A largely helical patch on the target, a DUF2241 domain-containing protein, posed a mixed chemical problem: a binder had to cover nonpolar side chains while satisfying the polar groups and backbone lying among them.

Target sequence: MAGIKELDQLLASMHPALIDGDWVFCTVSGALSEYIALNPRATFQEEEGMTLLVSKSAADQAGLNYEGVYKQITLTVHSSLDAVGLTAAVANKLADNGISANVIAAYYHDHIFVQAEKAEPALAALQEFVQG

Starting nanobody: QLQLVESGGGLVQAGGSMRLSCAASGSIPGILMGWHRQAPGKQRELVAAIIGSNERYDDSVKGRFTISRDNTKNTVYLQMNSLKVEDTAVYYCARHVYVDDTRYTYWGQGTQVTVSS

In silico complex, binder last:
């Protein structure tokens, strides 16, 4: 069965989970193969360099620069990459609570990275969708 | 098993220079390699690290020490210039790998550097 099509059903079935670990966004020059031992959670190639989403511990050890420390919240419901409105609803909910969201739409789940000090408020805000 | 073999340590006078080498039995491209040191009675501390085009140095050695590597020889170097007595320590080569946010480190046996006044 393809993902849940009605937005309300997606939001009500969303089960946000706060994942252990501290993450940072960095940029580097060169190929991913040159940084593989840092075990990036995600990468994104840009004209200015390659974004690495890596653990804070790996970034510190490697001397990579970053601004801010983030926590990962995973939405455990499976969704289609083309589902309409889910990302907007999530972003609006967090924004209403003063929380900036960095969303990675992965193959199985969406993952939301929020500033570490706002992780618990972000989780609570997202849980309001499930509570109905 | 991965082996890390340090060489190049010894006795040197303050103000002098010395180059340490670390030969790895395995491939080092894409690997976070580093030099750490441990002075008597102190904790082991990072001196320098290298991965890709990125280099990191402890503040106490910036401008005096340079880390580099030769990927074809699987060898990492530490060039130490303007040596001070407080640089006296056992220097360890390290290979770091991360799984999620957990660091796994393999150490060499260490090489003694003694800086005399």
């Amino acid at each position: 069965m393809a993902g849940i099509k009605e937005l309300d059903q997606l939001l009500a079935s969303m089960h946000p989970a706060l994942i252990d670990g501290d993450w940072v966004f960095c940029t580097v020059s060169g190929a991913l193969s040159e940084y593989i031992a840092l075990n990036p959670r995600a990468t994104f190639q840009e004209e200015e360099g390659m974004t690495l989403l890596v653990s804070k511990s790996a970034a510190d050890q490697a001397g990579l620069n970053y601004e801010g420390v983030y926590k990962q919240i995973t939405l455990t419901v499976h969704s289609s990459l083309d589902a309409v409105g889910l990302t907007a609803a999530v972003a609006n909910k967090l924004a209403d609570n003063g929380i900036s969201a960095n969303v990675i739409a992965a193959y199985y789940h969406d993952h939301i990275f929020v500033q570490a000090e706002k992780a618990e408020p972000a989780l609570a805000a997202l849980q309001e969708f499930v509570q109905g | 098993q991965l082996q890390l073999v340090e060489s190049g340590g010894g006795l040197v006078q303050a103000g002098g220079s010395m180059r340490l080498s670390c030969a790895a039995s395995g491939s080092i491209p894409g690997i976070l390699m580093g030099w750490h040191r441990q002075a008597p009675g102190k904790q082991r501390e990072l001196v320098a690290a290298i991965i890709g085009s990125n280099e990191r140095y402890d503040d106490s050695v910036k401008g005096r020490f340079t880390i580099s590597r030769d990927n074809t020889k699987n060898t990492v170097y530490l060039q130490m210039n303007s040596l001070k007595v407080e640089d006296t320590a056992v220097y360890y080569c390290a290979r770091h790998v991360y799984v999620d946010d957990t660091r796994y480190t393999y150490w060499g046996q260490g090489t003694q550097v003694t800086v005399s006044s």

All structures were computed rather than measured, so every effect on binding was a prediction. Numbering ran sequentially along each chain. Each candidate carried substitutions in the binder and was compared with the baseline, the best design up to that point.

Relative to the baseline, Ser53Ile weakened the predicted interaction. This CDR2 serine had hydrogen-bonded to target Ser29 and Tyr35, and the candidate could not be placed reliably. Isoleucine, lacking a hydroxyl, probably suited this polar spot poorly.

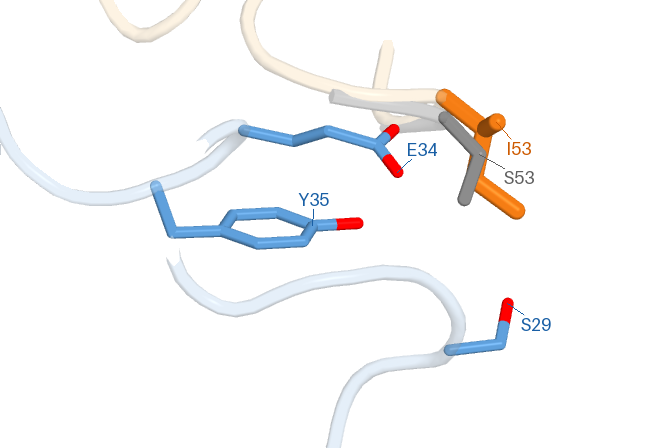
Ser53Ile beside target Ser29, Glu34 and Tyr35, with the old side chain gray, the new one orange and target residues blue. Only one of the repeated predictions is pictured each time, with dashes for its possible hydrogen bonds; the text counts only contacts that most of the models share.

Leu32Phe was predicted to leave the nanobody about as good a binder as the baseline. In CDR1, phenylalanine kept leucine's packing against target Gln61 and Ala62 but not Leu38. Binder Arg56 gained contact with Gln61, while His96 lost its hydrogen bond and Arg103 its packing there. These changes may have balanced, and leucine was retained.

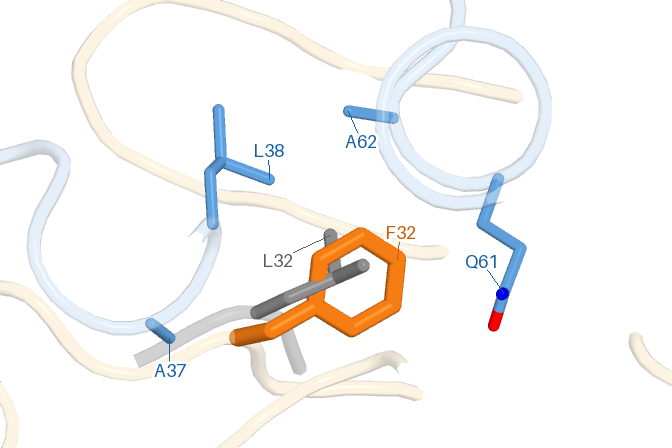
Leu32Phe with target Ala37, Leu38, Gln61 and Ala62.

For Gly30Lys, the computed verdict was a greatly impaired binder. The backbone of this CDR1 glycine had hydrogen-bonded to that of target Ala37, and no dependable pose emerged with lysine. So close an approach may have left little room for a side chain.

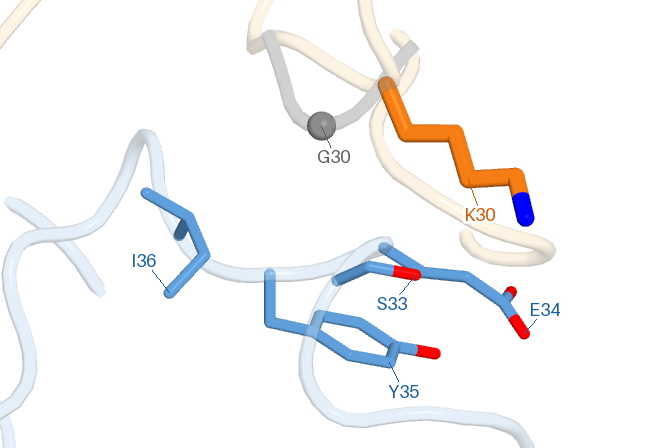
Gly30Lys with target Ser33, Glu34, Tyr35 and Ile36.

There was reason to expect that Pro29Ile strengthened binding, and it entered the baseline. Both residues only grazed target Ser33, so contacts did not explain the gain. Removing proline's ring may have relaxed CDR1.

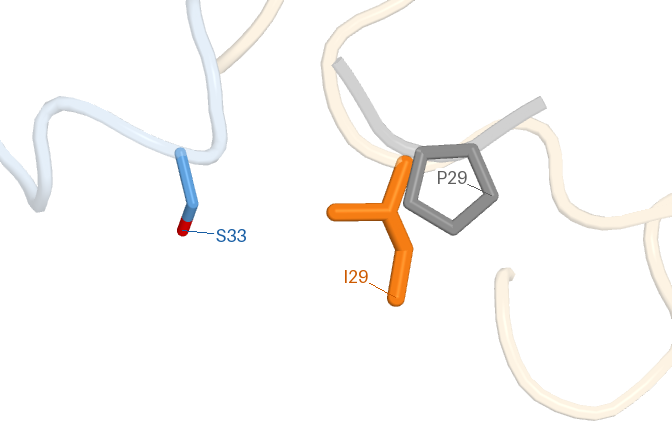
Pro29Ile with target Ser33.

Compared with that baseline, Arg103Thr made the modelled interaction weaker. The CDR3 arginine had lain against target Gln61 and hydrogen-bonded to it, whereas threonine seemed too short to do either. Binder Tyr98 gained a bond to Gln61 but lost its backbone bond to target Ala37 and its packing against Ser57.

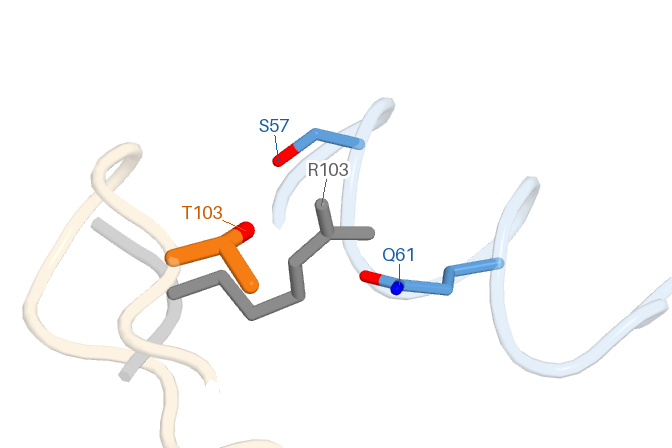
Arg103Thr with target Ser57 and Gln61.

Gly52Glu + Asn54Asp + Asp101Thr was predicted to give a far poorer binder. In CDR2, Gly52 had shared a backbone hydrogen bond with target Glu34, and Asn54 had rested against target Leu64; Asp101 in CDR3 was peripheral. The candidate had no reliable pose. New negative charge near Glu34 was a plausible cause, but no substitution was tested alone.

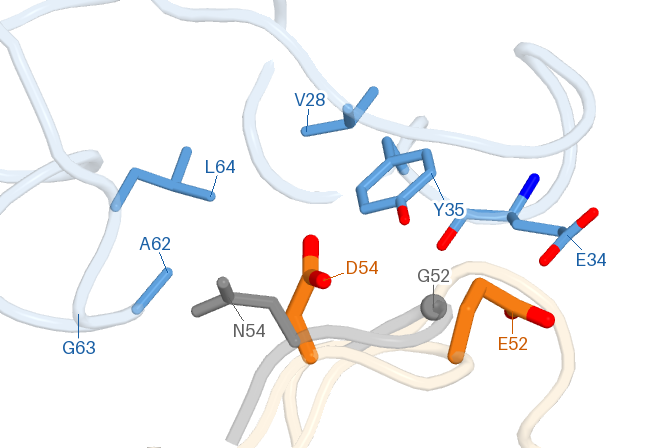
Asn54Asp and Gly52Glu, laid onto the earlier design's pose, with target Val28, Glu34, Tyr35 and Leu64.

The prediction for Leu32His was an impaired binder. Leucine's packing against target Leu38, Gln61 and Ala62 gave way to glancing contacts, and binder Tyr98 lost its backbone bond to target Ala37 and its packing against Leu38 and Ser57. Since phenylalanine had been tolerated, polarity seemed a likelier problem than ring size.

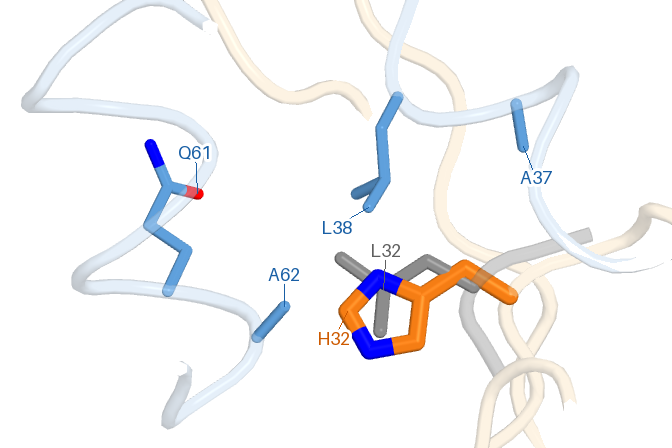
Leu32His with target Ala37, Leu38, Gln61 and Ala62.

His96Ser was expected to make binding much stronger, and it was carried forward. This CDR3 histidine, bonded to target Gln61 at the start, by now only brushed Gln61 and Ala37; serine brushed Ala37 alone. No new contact explained the gain, although a smaller residue may have let the loop settle better.

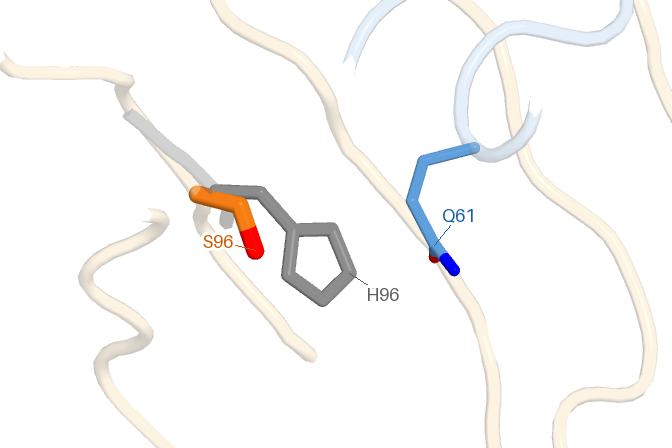
His96Ser with target Gln61.

Relative to the updated baseline, Ile51Phe + Ser53Thr + Ser96Tyr made the predicted interaction far weaker. Binder Ile51 had nestled against target Tyr35, Leu38 and Ala62, Ser53 had bonded to Ser29 and Tyr35, and Ser96 had hardly met the target. No trustworthy pose remained. Every substitution added bulk, which suggested crowding without showing where.

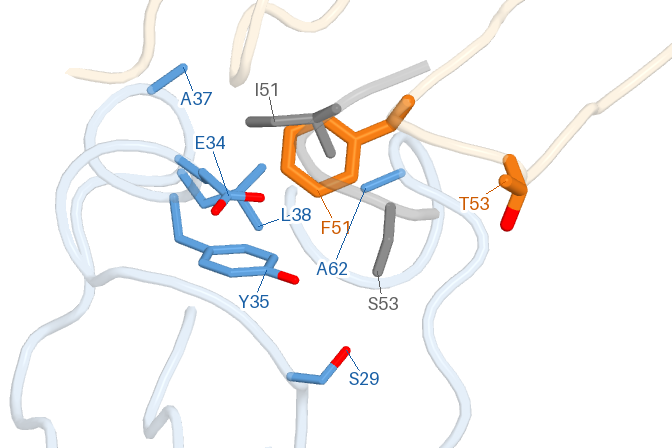
Ile51Phe and Ser53Thr with target Ser29, Tyr35, Leu38 and Ala62.

Against the baseline, Gly30Leu was predicted to leave a much poorer binder. Where glycine had made its backbone bond to target Ala37, leucine, like lysine, gave no convincing placement. The shared result pointed to size or backbone geometry more than charge.

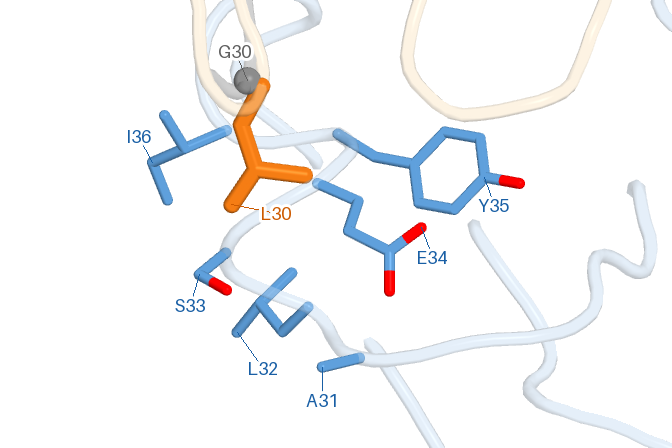
Gly30Leu, laid onto the earlier design's pose, with target residues Ala31 through Ile36.

For Ile31Ala + Arg56Lys + Tyr98His, the computed verdict was an improved binder, and all three joined the baseline. Position 31 in CDR1 still only skimmed target Ala37. Lys56 in CDR2 kept arginine's bond to the target Asp60 backbone and its packing against Gln61 and Gly63, though not against Asp60.

The larger rearrangement was in CDR3. Tyr98 had engaged target Ala37, Leu38, Ser57 and Ala58, whereas His98 lay against target Asn39 and hydrogen-bonded to it. Binder Val99 gained packing against target Leu38, and binder Leu32 lost it against Ala62. No single substitution could be credited.

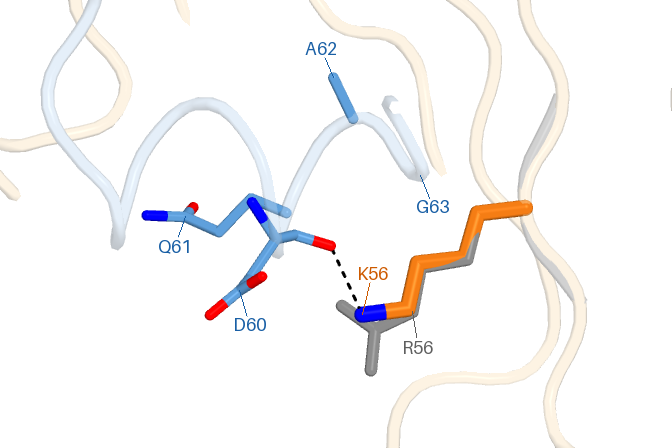
Arg56Lys with target Asp60, Gln61, Ala62 and Gly63.

There was reason to expect that Leu32Ile made binding much weaker. Packing shifted from target Gln61 to Ala37 and Leu38. In CDR3, Val99 lost its backbone bond to Gln61, and Asp100 lost its bonds to target Ser55 and Ser57. Branching nearer the backbone may have displaced that loop despite the similar hydrophobicity.

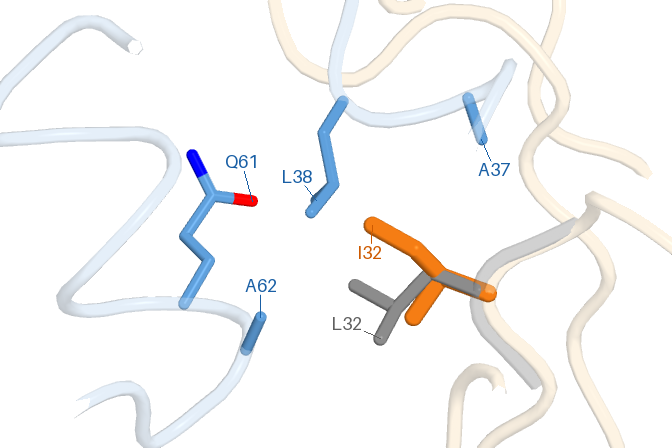
Leu32Ile with target Ala37, Leu38, Gln61 and Ala62.

Relative to the baseline, Val99Arg greatly weakened the modelled interaction. Valine had sat against target Ala37, Leu38, Ala58 and Gln61, its backbone bonding to Ala37 and Gln61. Arginine held no lasting contact, and binder His98 let go of target Asn39. A long, charged side chain probably fitted this mostly nonpolar patch badly.

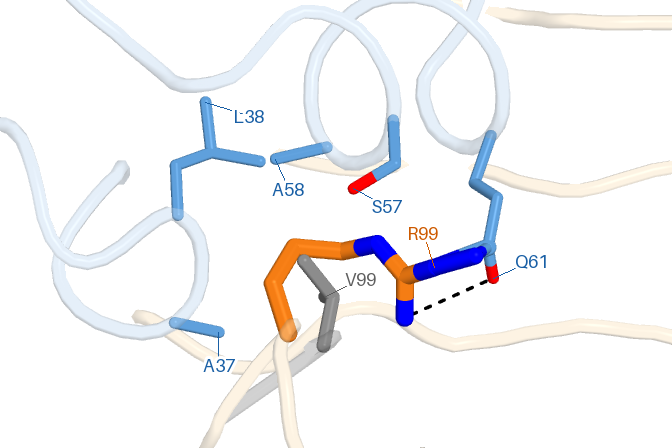
Val99Arg with target Ala37, Leu38, Ser57, Ala58 and Gln61.

Ile51Val + Val99Ser + Asp100Leu was predicted to yield a far poorer binder. Val51 still met target Tyr35 and Leu38 but not Ala62, Ser99 lacked valine's packing, and Leu100 lost aspartate's bonds to target Ser55 and Ser57. New hydrogen bonds from binder Gly52, Ser96 and His98 apparently did not compensate, though the individual costs were unresolved.

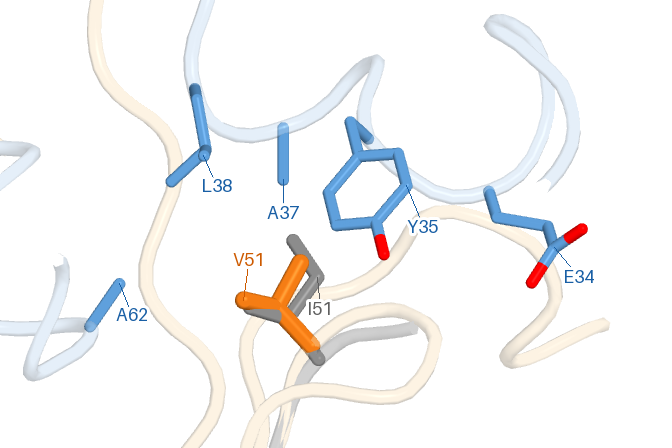
Ile51Val with target Tyr35, Leu38 and Ala62.

The prediction for Gly30Met + Glu55Gly + His98Asn was an impaired binder. Met30 lacked glycine's backbone bond to target Ala37, and binder Ser53 lost its bonds to target Ser29 and Tyr35. Asn98 still bonded to target Asn39 but no longer packed there, while position 55 in CDR2 made little contact either way. The loss fitted the earlier results at position 30 without isolating it.

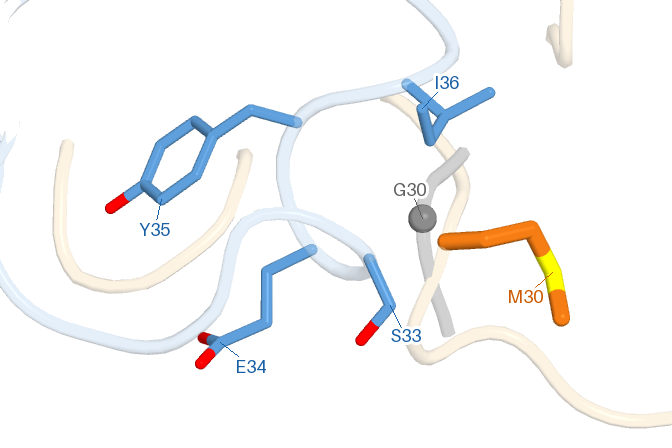
Gly30Met with target Ser33, Glu34, Tyr35 and Ile36.

Asn54His was expected to make binding neither stronger nor weaker, and asparagine stayed. Histidine extended the packing from target Leu64 to Val28 and Tyr35, but binder Ser53 lost its bond to target Ser29, perhaps cancelling the benefit.

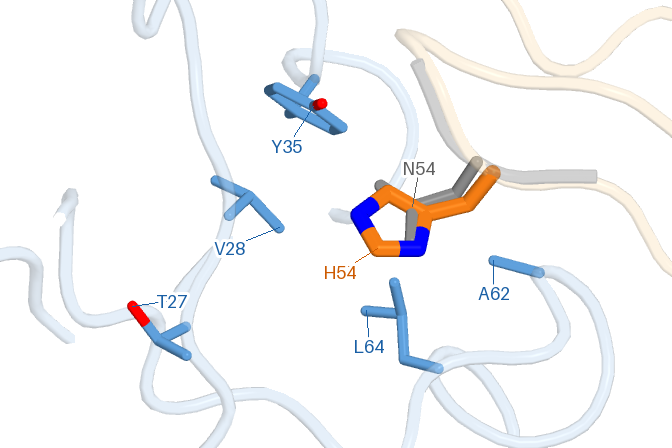
Asn54His with target Val28, Tyr35 and Leu64.

The best design overall was Pro29Ile + Ile31Ala + Arg56Lys + His96Ser + Tyr98His. It had a confidently modelled interface and was predicted to bind far better than the start.

Final sequence: QLQLVESGGGLVQAGGSMRLSCAASGSIIGALMGWHRQAPGKQRELVAAIIGSNEKYDDSVKGRFTISRDNTKNTVYLQMNSLKVEDTAVYYCARSVHVDDTRYTYWGQGTQVTVSS

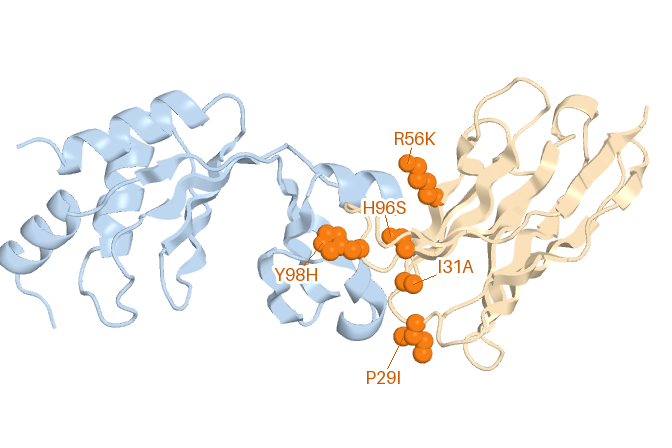
The final complex, with the target pale blue, the binder pale orange and side chains that differ from the start as orange spheres.

The predictions favored a binder that covered the target surface around Leu38 and Gln61 with well-fitted nonpolar side chains: Ile51, Val99 and Leu32, where phenylalanine was also tolerated on the starting design. Around these they favored hydrogen bonds from Ser53 to target Ser29 and Tyr35, from Lys56 or Arg56 to the target Asp60 backbone, from His98 to target Asn39, and from Asp100 to target Ser55 and Ser57. The backbones of binder Gly30 and Val99 held target Ala37.

Elsewhere in the binder, the predictions preferred serine to histidine at 96, isoleucine to proline at 29, and arginine to threonine at 103. They argued against a large side chain at 30, histidine or isoleucine at 32, isoleucine at 53, and arginine at 99.